# Fitting an antibody to an Erysipelotrichales helix-turn-helix protein

The surface this antibody Fv covers is made of helices and adjoining loops, with nonpolar side chains lying among charged and polar ones. It belongs to a DNA-binding helix-turn-helix protein from Erysipelotrichales.

Target sequence: MESNKSTRIRPIPYDKEDKELLKEMGKKINRLRVEKNLTQNELANMAGVHKNFICIIENGVQNPSLLSLYHIIRVLDTSLYEFFGGIYGK

Starting design: VH: QVHLVQSGAEVKKPGASVKVSCKASGYISTNTFMHWVRQAPGQRLEWMGWIFLKKGVTRYSQKFQDRVTITRDTSASTAYMELSSLRSEDTAVYYCALNGLRIGSGNGQIWGQGTMVTVSS VL: DIVMTQSPDSLAVSLGERATINCKSSQNLLQRNIRGNNLAWYQQKPGQPPKLLFYWASNRASGVPDRFSGSGSGTDFTLTISSLQAEDVAVYYCHQSYSREPTFGGGTKVEIK

In silico complex, binder last:
Amino acid sequence: MESNKSTRIRPIPYDKEDKELLKEMGKKINRLRVEKNLTQNELANMAGVHKNFICIIENGVQNPSLLSLYHIIRVLDTSLYEFFGGIYGK
Amino acid sequence: QVHLVQSGAEVKKPGASVKVSCKASGYISTNTFMHWVRQAPGQRLEWMGWIFLKKGVTRYSQKFQDRVTITRDTSASTAYMELSSLRSEDTAVYYCALNGLRIGSGNGQIWGQGTMVTVSS
Amino acid sequence: DIVMTQSPDSLAVSLGERATINCKSSQNLLQRNIRGNNLAWYQQKPGQPPKLLFYWASNRASGVPDRFSGSGSGTDFTLTISSLQAEDVAVYYCHQSYSREPTFGGGTKVEIK
């Protein structure tokens, strides 16, 4: 049950739809990485992100910045359009 | 249209090193991998390693990791494979190949013509 | 290392007849997240580099004629040429990229009988 008493911008906990998106994004990144026979560490190095970042994103735990995501999917030889196409098919 | 052009055949003595070049003629995205694969006469293909052209990240085959170095020069659209401490069993054709392009996007695997390296005393 | 074993070592087939090449891996090549087997087929003609025919066992590479098909799962894979043509004379290799150490089969030489 949500309270509407506060006029402040509520903190951004991930709602159910947000968590589902992050999990689907993480699954797709994992699939593409495995398709290319890359370790998480290799993908991180190639994308210029911290080595633990790939693990966190693949598990759907954290919302990546747009540019971090873009660098990752570019290494995985896909575009933002192609990457999100299957995720929004619902 | 992209082609991979490799340096010419080489004859080497045991203990020497060889450095084979592989130049892309035409535009390629650096967001791709250059593989090196060799084939001794009458034998199967052997994967030696890859380099991610954009960042220079490499992975080497366990068999060759102590003797192989793969590098690239992004300004020249060229990758290099150097194999040291050559032995007679290193006599083979050495291929470079782009393998990281999406299949069905209009790009496929592209192979160089091969470079014969002969190691004899 | 995953060992890739091909059979037969050589195969003579009449023009227009079916050629069947088998490849067996020492380990299961199925990647469950992808629901695909990380197995490729290559064709190599004398004096030429290899040419990719199939990836993920059954996905046809661009420009590969319909008479070629790839099938199989797990550890057992098959490349079939339904009606052999003269230009299909070559050595065929299976290849796995399941492990960090990709490996090739020993090859199957296909000739016209």
């Amino acid at each position: 049950m949500e309270s509407n008493k506060s006029t402040r911008i509520r903190p951004i906990p991930y709602d159910k739809e947000d968590k589902e998106l992050l999990k689907e994004m993480g699954k797709k990144i994992n699939r593409l990485r495995v398709e290319k026979n890359l370790t998480q560490n290799e993908l991180a190095n190639m994308a210029g992100v911290h080595k633990n970042f790939i693990c966190i994103i693949e598990n759907g735990v954290q919302n990546p910045s747009l540019l971090s995501l873009y660098h990752i999917i570019r290494v995985l030889d896909t575009s933002l359009y192609e990457f999100f196409g299957g995720i929004y098919g619902k | 249209q992209v082609h991979l052009v490799q340096s010419g055949a080489e004859v080497k003595k045991p203990g020497a090193s060889v450095k084979v070049s592989c130049k892309a003629s035409g535009y390629i995205s650096t967001n791709t991998f250059m593989h090196w694969v060799r084939q001794a006469p009458g034998q199967r293909l052997e994967w030696m390693g890859w380099i991610f052209l954009k960042k220079g990240v490499t992975r080497y085959s366990q068999k060759f990791q102590d003797r192989v170095t793969i590098t690239r020069d992004t300004s020249a659209s060229t990758a290099y494979m150097e194999l040291s401490s050559l032995r007679s069993e290193d006599t083979a054709v050495y291929y470079c190949a782009l393998n990281g392009l999406r299949i069905g996007s209009g790009n496929g695997q592209i192979w160089g013509q091969g470079t014969m390296v002969t190691v004899s005393s | 290392d995953i060992v890739m074993t091909q059979s037969p070592d050589s195969l003579a087939v009449s023009l227009g007849e079916r050629a069947t090449i088998n490849c067996k891996s020492s380990q299961n090549l199925l990647q469950r997240n992808i629901r695909g087997n990380n197995l490729a087929w290559y064709q190599q003609k004398p004096g030429q580099p290899p040419k990719l025919l199939f990836y993920w066992a059954s996905n046809r590479a661009s420009g590969v004629p319909d008479r070629f098909s790839g099938s199989g799962s797990g550890t057992d894979f098959t490349l079939t040429i339904s009606s052999l043509q003269a230009e299909d004379v070559a050595v065929y290799y299976c290849h796995q990229s399941y492990s960090r150490e990709p490996t090739f089969g020993g090859g199957t030489k296909v000739e016209i009988k």

All structures and outcomes here come from computation, not experiment. Antibody residues are marked VH or VL and numbered sequentially along each chain; unmarked residues are the target's.

## Round 1: VL Y98L/R100N

VL Tyr98 grazes Asn37, while VL Arg100 rests on Thr39 and forms a salt bridge with Glu42. Does this pair of edits damage the interface?

Result: Yes, predicted binding suffers, and the starting design stays. The variant has no reliable pose, so the cost cannot be assigned to either the lost ring or the lost charge.

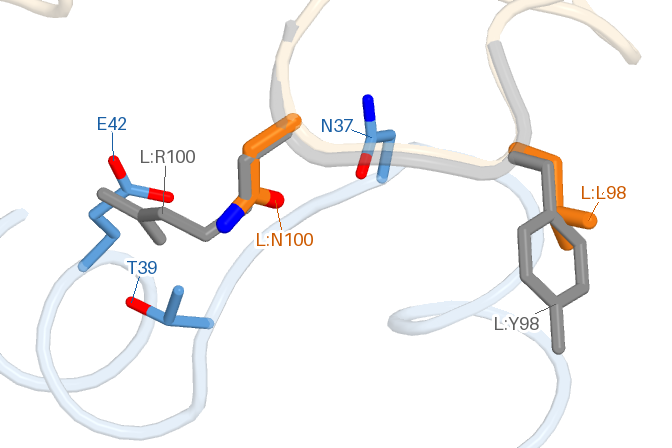
VL Y98L/R100N near Asn37, Thr39 and Glu42, with old side chains gray, new ones orange and target residues blue. Here and below, any dashes link polar atoms that lie close in one sampled model; the text goes by what most predictions agree on, which may be fewer bonds.

## Round 2: VH F33Y/R102K

VH Phe33 lies against Leu38 and Met46, and VH Arg102 against Asp77. Is binding enhanced by these conservative swaps?

Result: No, it is predicted to diminish, and both are dropped. The new contacts are uncertain, but a tyrosine hydroxyl may sit poorly against this nonpolar patch.

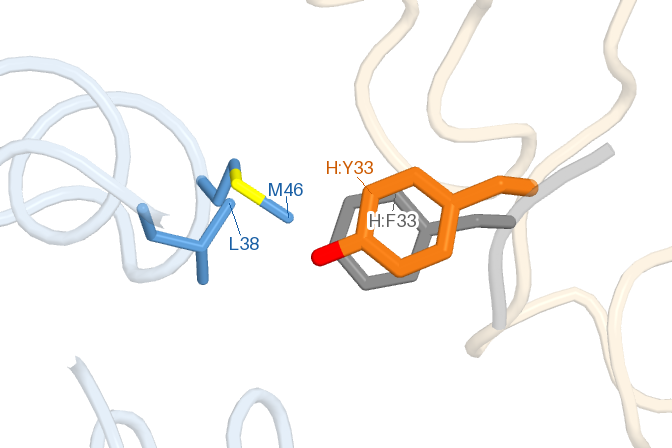
VH F33Y beside target Leu38 and Met46.

## Round 3: VH N31D/F52P

VH Asn31 hydrogen-bonds to the Arg74 backbone, and VH Phe52 covers Met46 and Val75. Do aspartate and proline give the target a stronger partner?

Result: No, a weaker one is predicted, so the starting design stands. No dependable pose emerges, though proline plausibly sacrifices aromatic packing and constrains the loop.

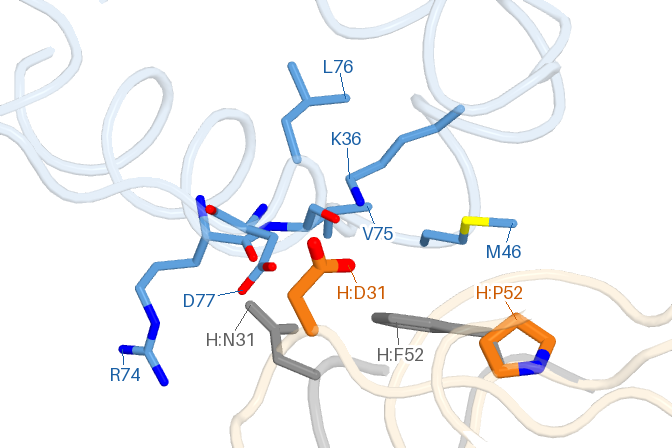
VH N31D/F52P laid onto the earlier pose, near target Met46, Arg74, Val75 and Asp77.

## Round 4: VL N33E/R100N

VL Asn33 hydrogen-bonds to Asn30, and VL Arg100 meets Thr39 and pairs with Glu42. Would the antibody bind better or worse after these edits?

Result: Better, by prediction, and both carry forward. VL Glu33 now leans on Val34, while VL Asn100 only brushes Asn37 and Thr39. These contacts do not explain the gain, but the salt bridge from VL Arg100 appears dispensable here.

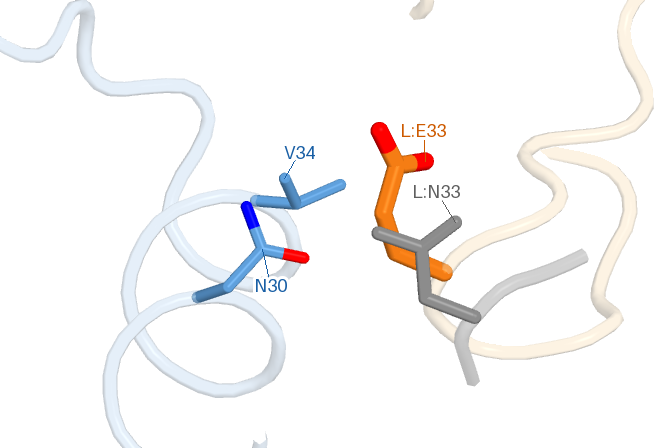
VL N33E with target Asn30 and Val34.

## Round 5: VH R59G/G104A and VL I34F

VH Arg59 hydrogen-bonds to Asn37 and forms a salt bridge with Glu42. VH Gly104 skims Glu35, and VL Ile34 touches Arg31. Do the edits undermine the best design so far?

Result: Yes, modelled binding falls sharply, and none is kept. The pose is unresolved, but glycine cannot supply arginine's polar links, a likely contributor.

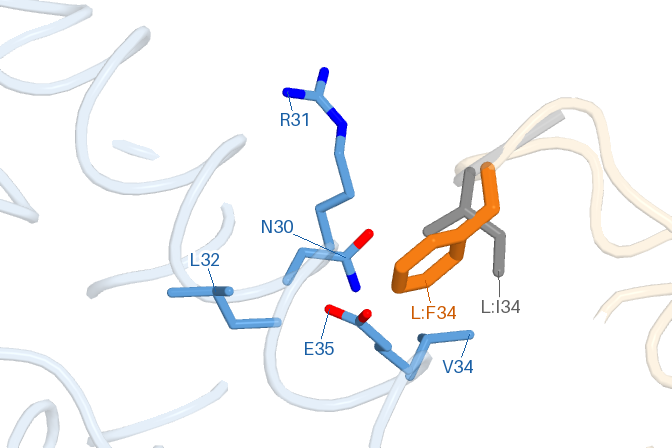
VL I34F laid onto the earlier pose, near target Arg31, Val34 and Glu35.

## Round 6: VH F33L and VL E33N/G36K

VH Phe33 contacts Leu38 and Met46, VL Glu33 contacts Val34, and VL Gly36 has no steady partner. Does this combination damage the interface?

Result: Yes, binding is expected to suffer, and the set is discarded. Without a trustworthy pose, the smaller VH side chain and the return to VL Asn33 are both possible causes.

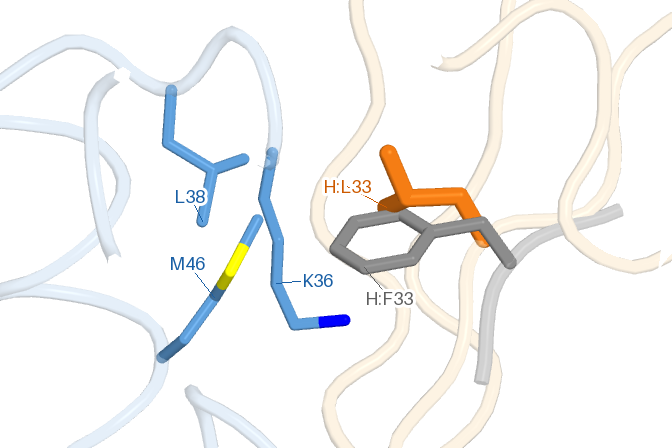
VH F33L laid onto the earlier pose, near target Lys36, Leu38 and Met46.

## Round 7: VH F33V/W50K/K55N

VH Phe33 and VH Trp50 share Leu38 and Met46, with the tryptophan also reaching Glu42. VH Lys55 touches Met46. Is binding enhanced in this variant?

Result: No, predicted binding is greatly diminished, and the round 4 design stays. No clear pose results; removing two aromatic side chains probably leaves the nonpolar patch poorly covered.

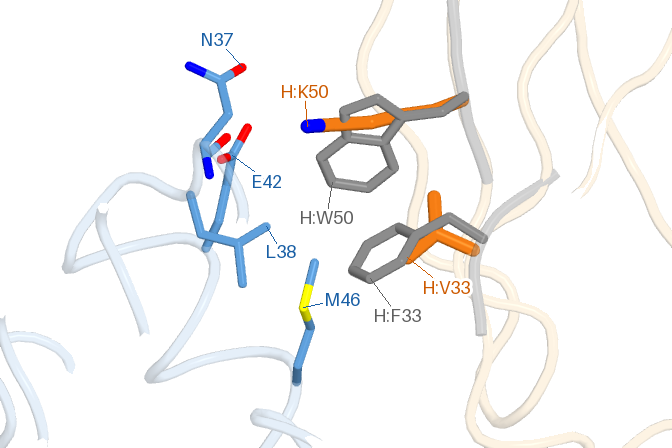
VH F33V/W50K laid onto the earlier pose, near target Leu38, Glu42 and Met46.

## Round 8: VH F52H/K55Y

VH Phe52 sits against Met46 and Val75, and VH Lys55 against Met46. Do histidine and tyrosine make a stronger partner than the best design so far?

Result: Yes, a far stronger one in the model, and both are kept. VH Tyr55 spans Met46 and Val75, and VH His52 stays on Met46, though VH Phe33 loses touch with that methionine. A tyrosine ring may suit this nonpolar surface better than a flexible, charged lysine, but neither edit is tested alone.

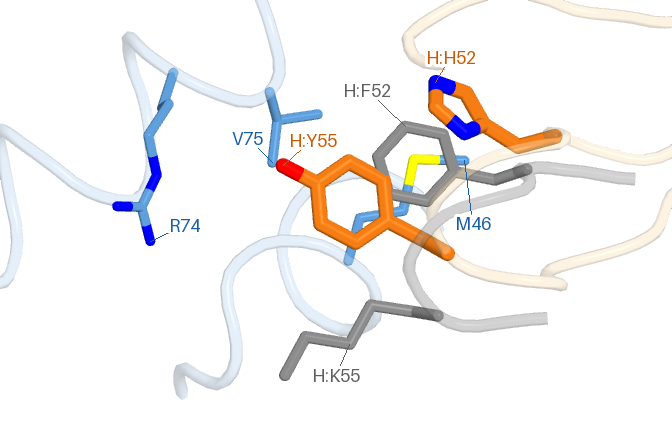
VH F52H/K55Y with target Met46, Arg74 and Val75.

## Round 9: VH R59K and VL S99V/N100R

VH Arg59 links the Asn37 backbone and Glu42. VL Ser99 and VL Asn100 lightly touch Asn37, the latter also Thr39. Would binding be better or worse after these edits?

Result: Much worse, the prediction says, so the round 8 design remains. The geometry is uncertain, but lysine, despite its charge, may not reproduce arginine's spread of hydrogen bonds.

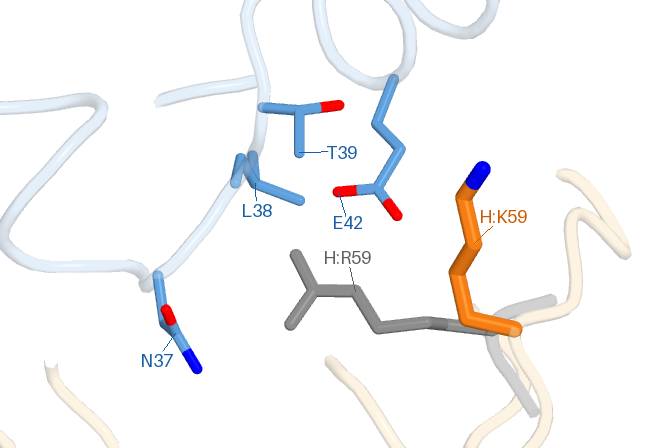
VH R59K laid onto the earlier pose, near target Asn37, Leu38, Thr39 and Glu42.

## Round 10: VL Q31H/G36K/S99G

VL Gln31 rests on Val34, VL Gly36 makes no lasting contact, and VL Ser99 grazes Asn37. Do these edits undermine what the best design so far does well?

Result: No, they build on it, improving predicted binding, and all carry forward. VL His31 keeps Val34, VL Gly99 still grazes Asn37, and VL Lys36 gains a salt bridge with Glu35. That charge pair may help, although the same lysine is part of the losing set in round 6.

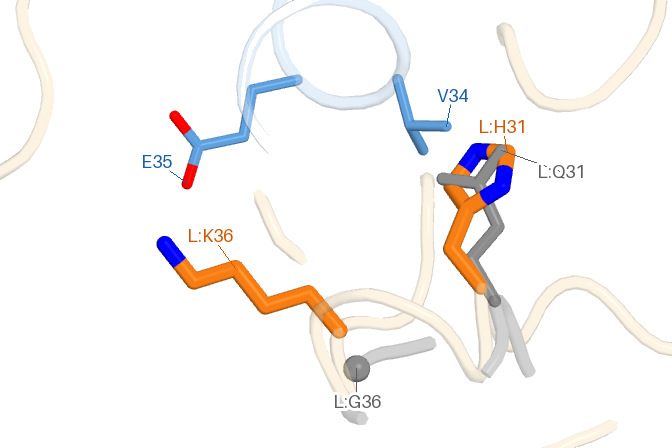
VL Q31H/G36K with target Val34 and Glu35.

## Round 11: VH R59H and VL S97E

VH Arg59 bonds with Asn37 and Glu42, and the backbone of VL Ser97 hydrogen-bonds to Asn37. Do histidine and glutamate damage the interface?

Result: Yes, computed binding suffers badly, and both are rejected. No firm pose is found. Histidine is shorter and mostly neutral, so it probably cannot maintain the salt bridge.

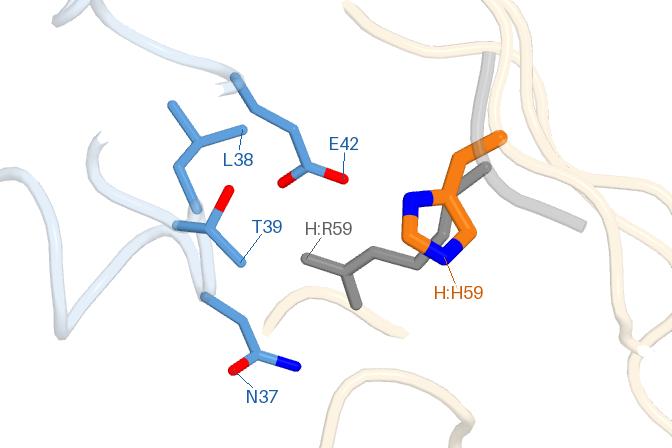
VH R59H with target Asn37, Leu38, Thr39 and Glu42.

## Round 12: VH H52I and VL H31W

VH His52 lies on Met46, and VL His31 on Val34. Is binding enhanced by these more hydrophobic replacements?

Result: No, it is predicted to drop steeply, and both histidines stay. The new contacts are unknown; branched isoleucine or bulky tryptophan may be a poor shape for the space.

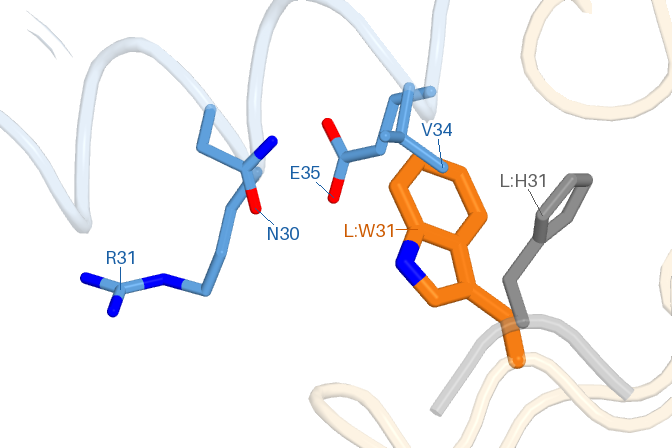
VL H31W laid onto the earlier pose, near target Asn30, Arg31, Val34 and Glu35.

## Round 13: VH V57I and VL S97T

VH Val57 touches Met46, and VL Ser97 holds Asn37 through its own backbone. Does an extra carbon on each give the target a stronger partner?

Result: No, a far weaker one is predicted, and neither edit is kept. VH Ile57 reaches Asn45 and Met46, and VL Thr97 retains the hydrogen bond. Elsewhere, VL Glu33 loses Val34 and VL Trp56 loses Glu35. The added bulk may shift VL, though the contacts hardly explain so large a loss.

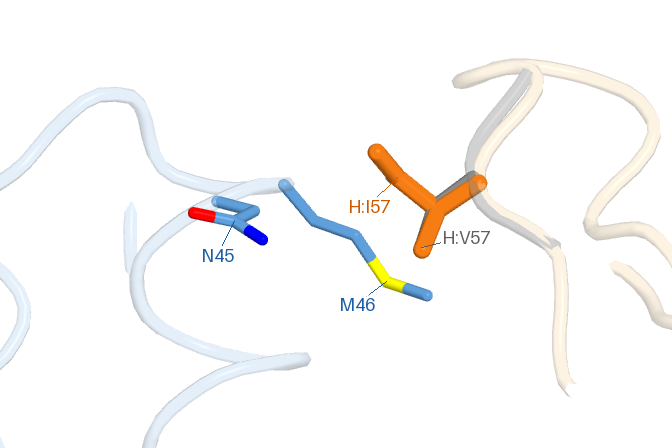
VH V57I with target Asn45 and Met46.

## Round 14: VH I103Q and VL W56F

VH Ile103 brushes Glu35, and VL Trp56 presses against it. Would the antibody bind better or worse with glutamine and phenylalanine?

Result: Worse, according to the model, so the round 10 design stays. VH Gln103 has no stable contact, and VL Phe56 scarcely reaches Glu35. Thinner packing around that glutamate is the likely cost.

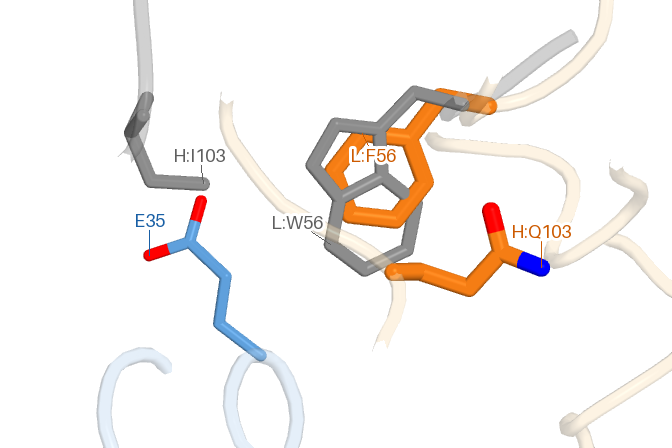
VH I103Q and VL W56F around target Glu35.

## Round 15: VH N31P/F33L and VL I34Y

VH Asn31 hydrogen-bonds to Asp77 and the Arg74 backbone, and VH Phe33 meets Leu38. VL Ile34 lies across Arg31, Val34 and Glu35. Do the edits undermine the best design so far?

Result: Yes, predicted binding is far weaker, and all are dropped. VL Tyr34 keeps the same partners, but VH Pro31 only skims Asp77 and VH Leu33 has no steady contact. VH Thr30 picks up Asp77, while VL Glu33 loses Val34. The missing hydrogen bonds and Leu38 packing probably contribute.

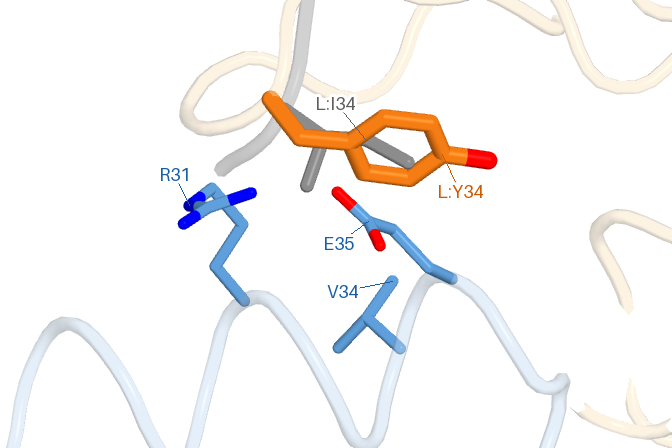
VL I34Y with target Arg31, Val34 and Glu35.

## Round 16: VH F33M/W50N/Y55F

VH Phe33 touches Leu38, VH Trp50 covers Leu38, Glu42 and Met46, and VH Tyr55 spans Met46 and Val75. Does this set damage the interface?

Result: Yes, binding is expected to suffer heavily, and the set is discarded. The pose is unreliable, but a small, polar asparagine seems unlikely to replace tryptophan's broad face.

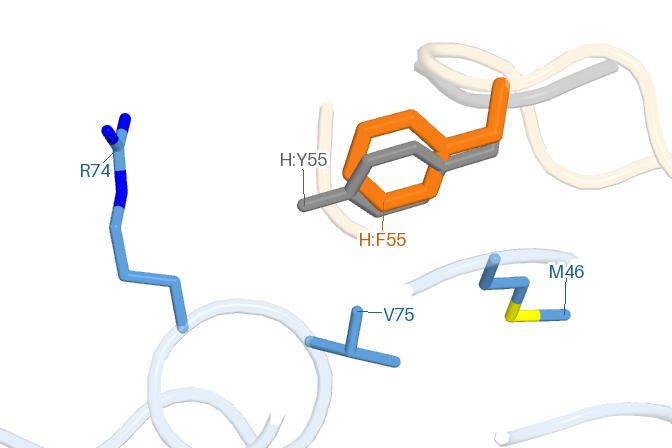
VH Y55F laid onto the earlier pose, near target Met46, Arg74 and Val75.

## The final design

The round 10 design is the best overall, carrying VH F52H/K55Y and VL Q31H/N33E/G36K/S99G/R100N. It is predicted to bind far better than the start, with moderate confidence in the modelled interface.

Final sequence: VH: QVHLVQSGAEVKKPGASVKVSCKASGYISTNTFMHWVRQAPGQRLEWMGWIHLKYGVTRYSQKFQDRVTITRDTSASTAYMELSSLRSEDTAVYYCALNGLRIGSGNGQIWGQGTMVTVSS VL: DIVMTQSPDSLAVSLGERATINCKSSQNLLHREIRKNNLAWYQQKPGQPPKLLFYWASNRASGVPDRFSGSGSGTDFTLTISSLQAEDVAVYYCHQSYGNEPTFGGGTKVEIK

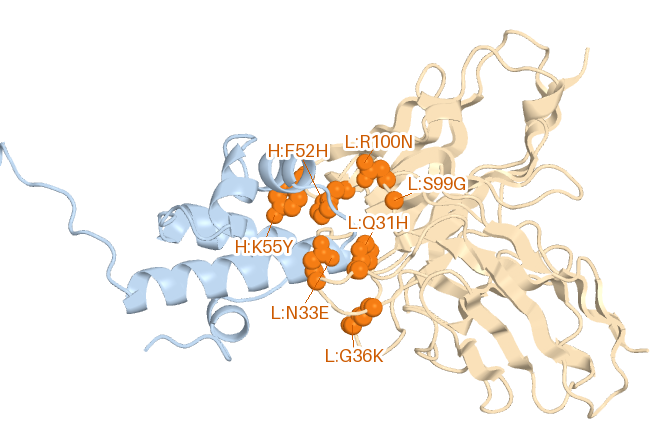
The whole final complex, with the target pale blue, the antibody pale orange and side chains changed from the start as orange spheres.

## What does this target want from a binder?

The predictions favor rings over the nonpolar patch of Leu38, Met46 and Val75, supplied by VH Phe33, VH Trp50, VH His52 and VH Tyr55. Around it they favor polar anchors: VH Arg59 for Asn37 and Glu42, VH Asn31 for Arg74 and Asp77, and the VL Ser97 backbone for Asn37. On the helix bearing Val34 and Glu35, they favor packing from VL His31, VL Glu33, VL Ile34 and VL Trp56, plus the positive charge of VL Lys36.

Because every round combines edits, preferences at single positions remain inferences. The predictions argue against replacing VH Arg59, VH Asn31, VH Phe33 or VH Trp50, putting proline at the tested contact positions, or enlarging VH Val57, VL His31, VL Ile34 or VL Ser97.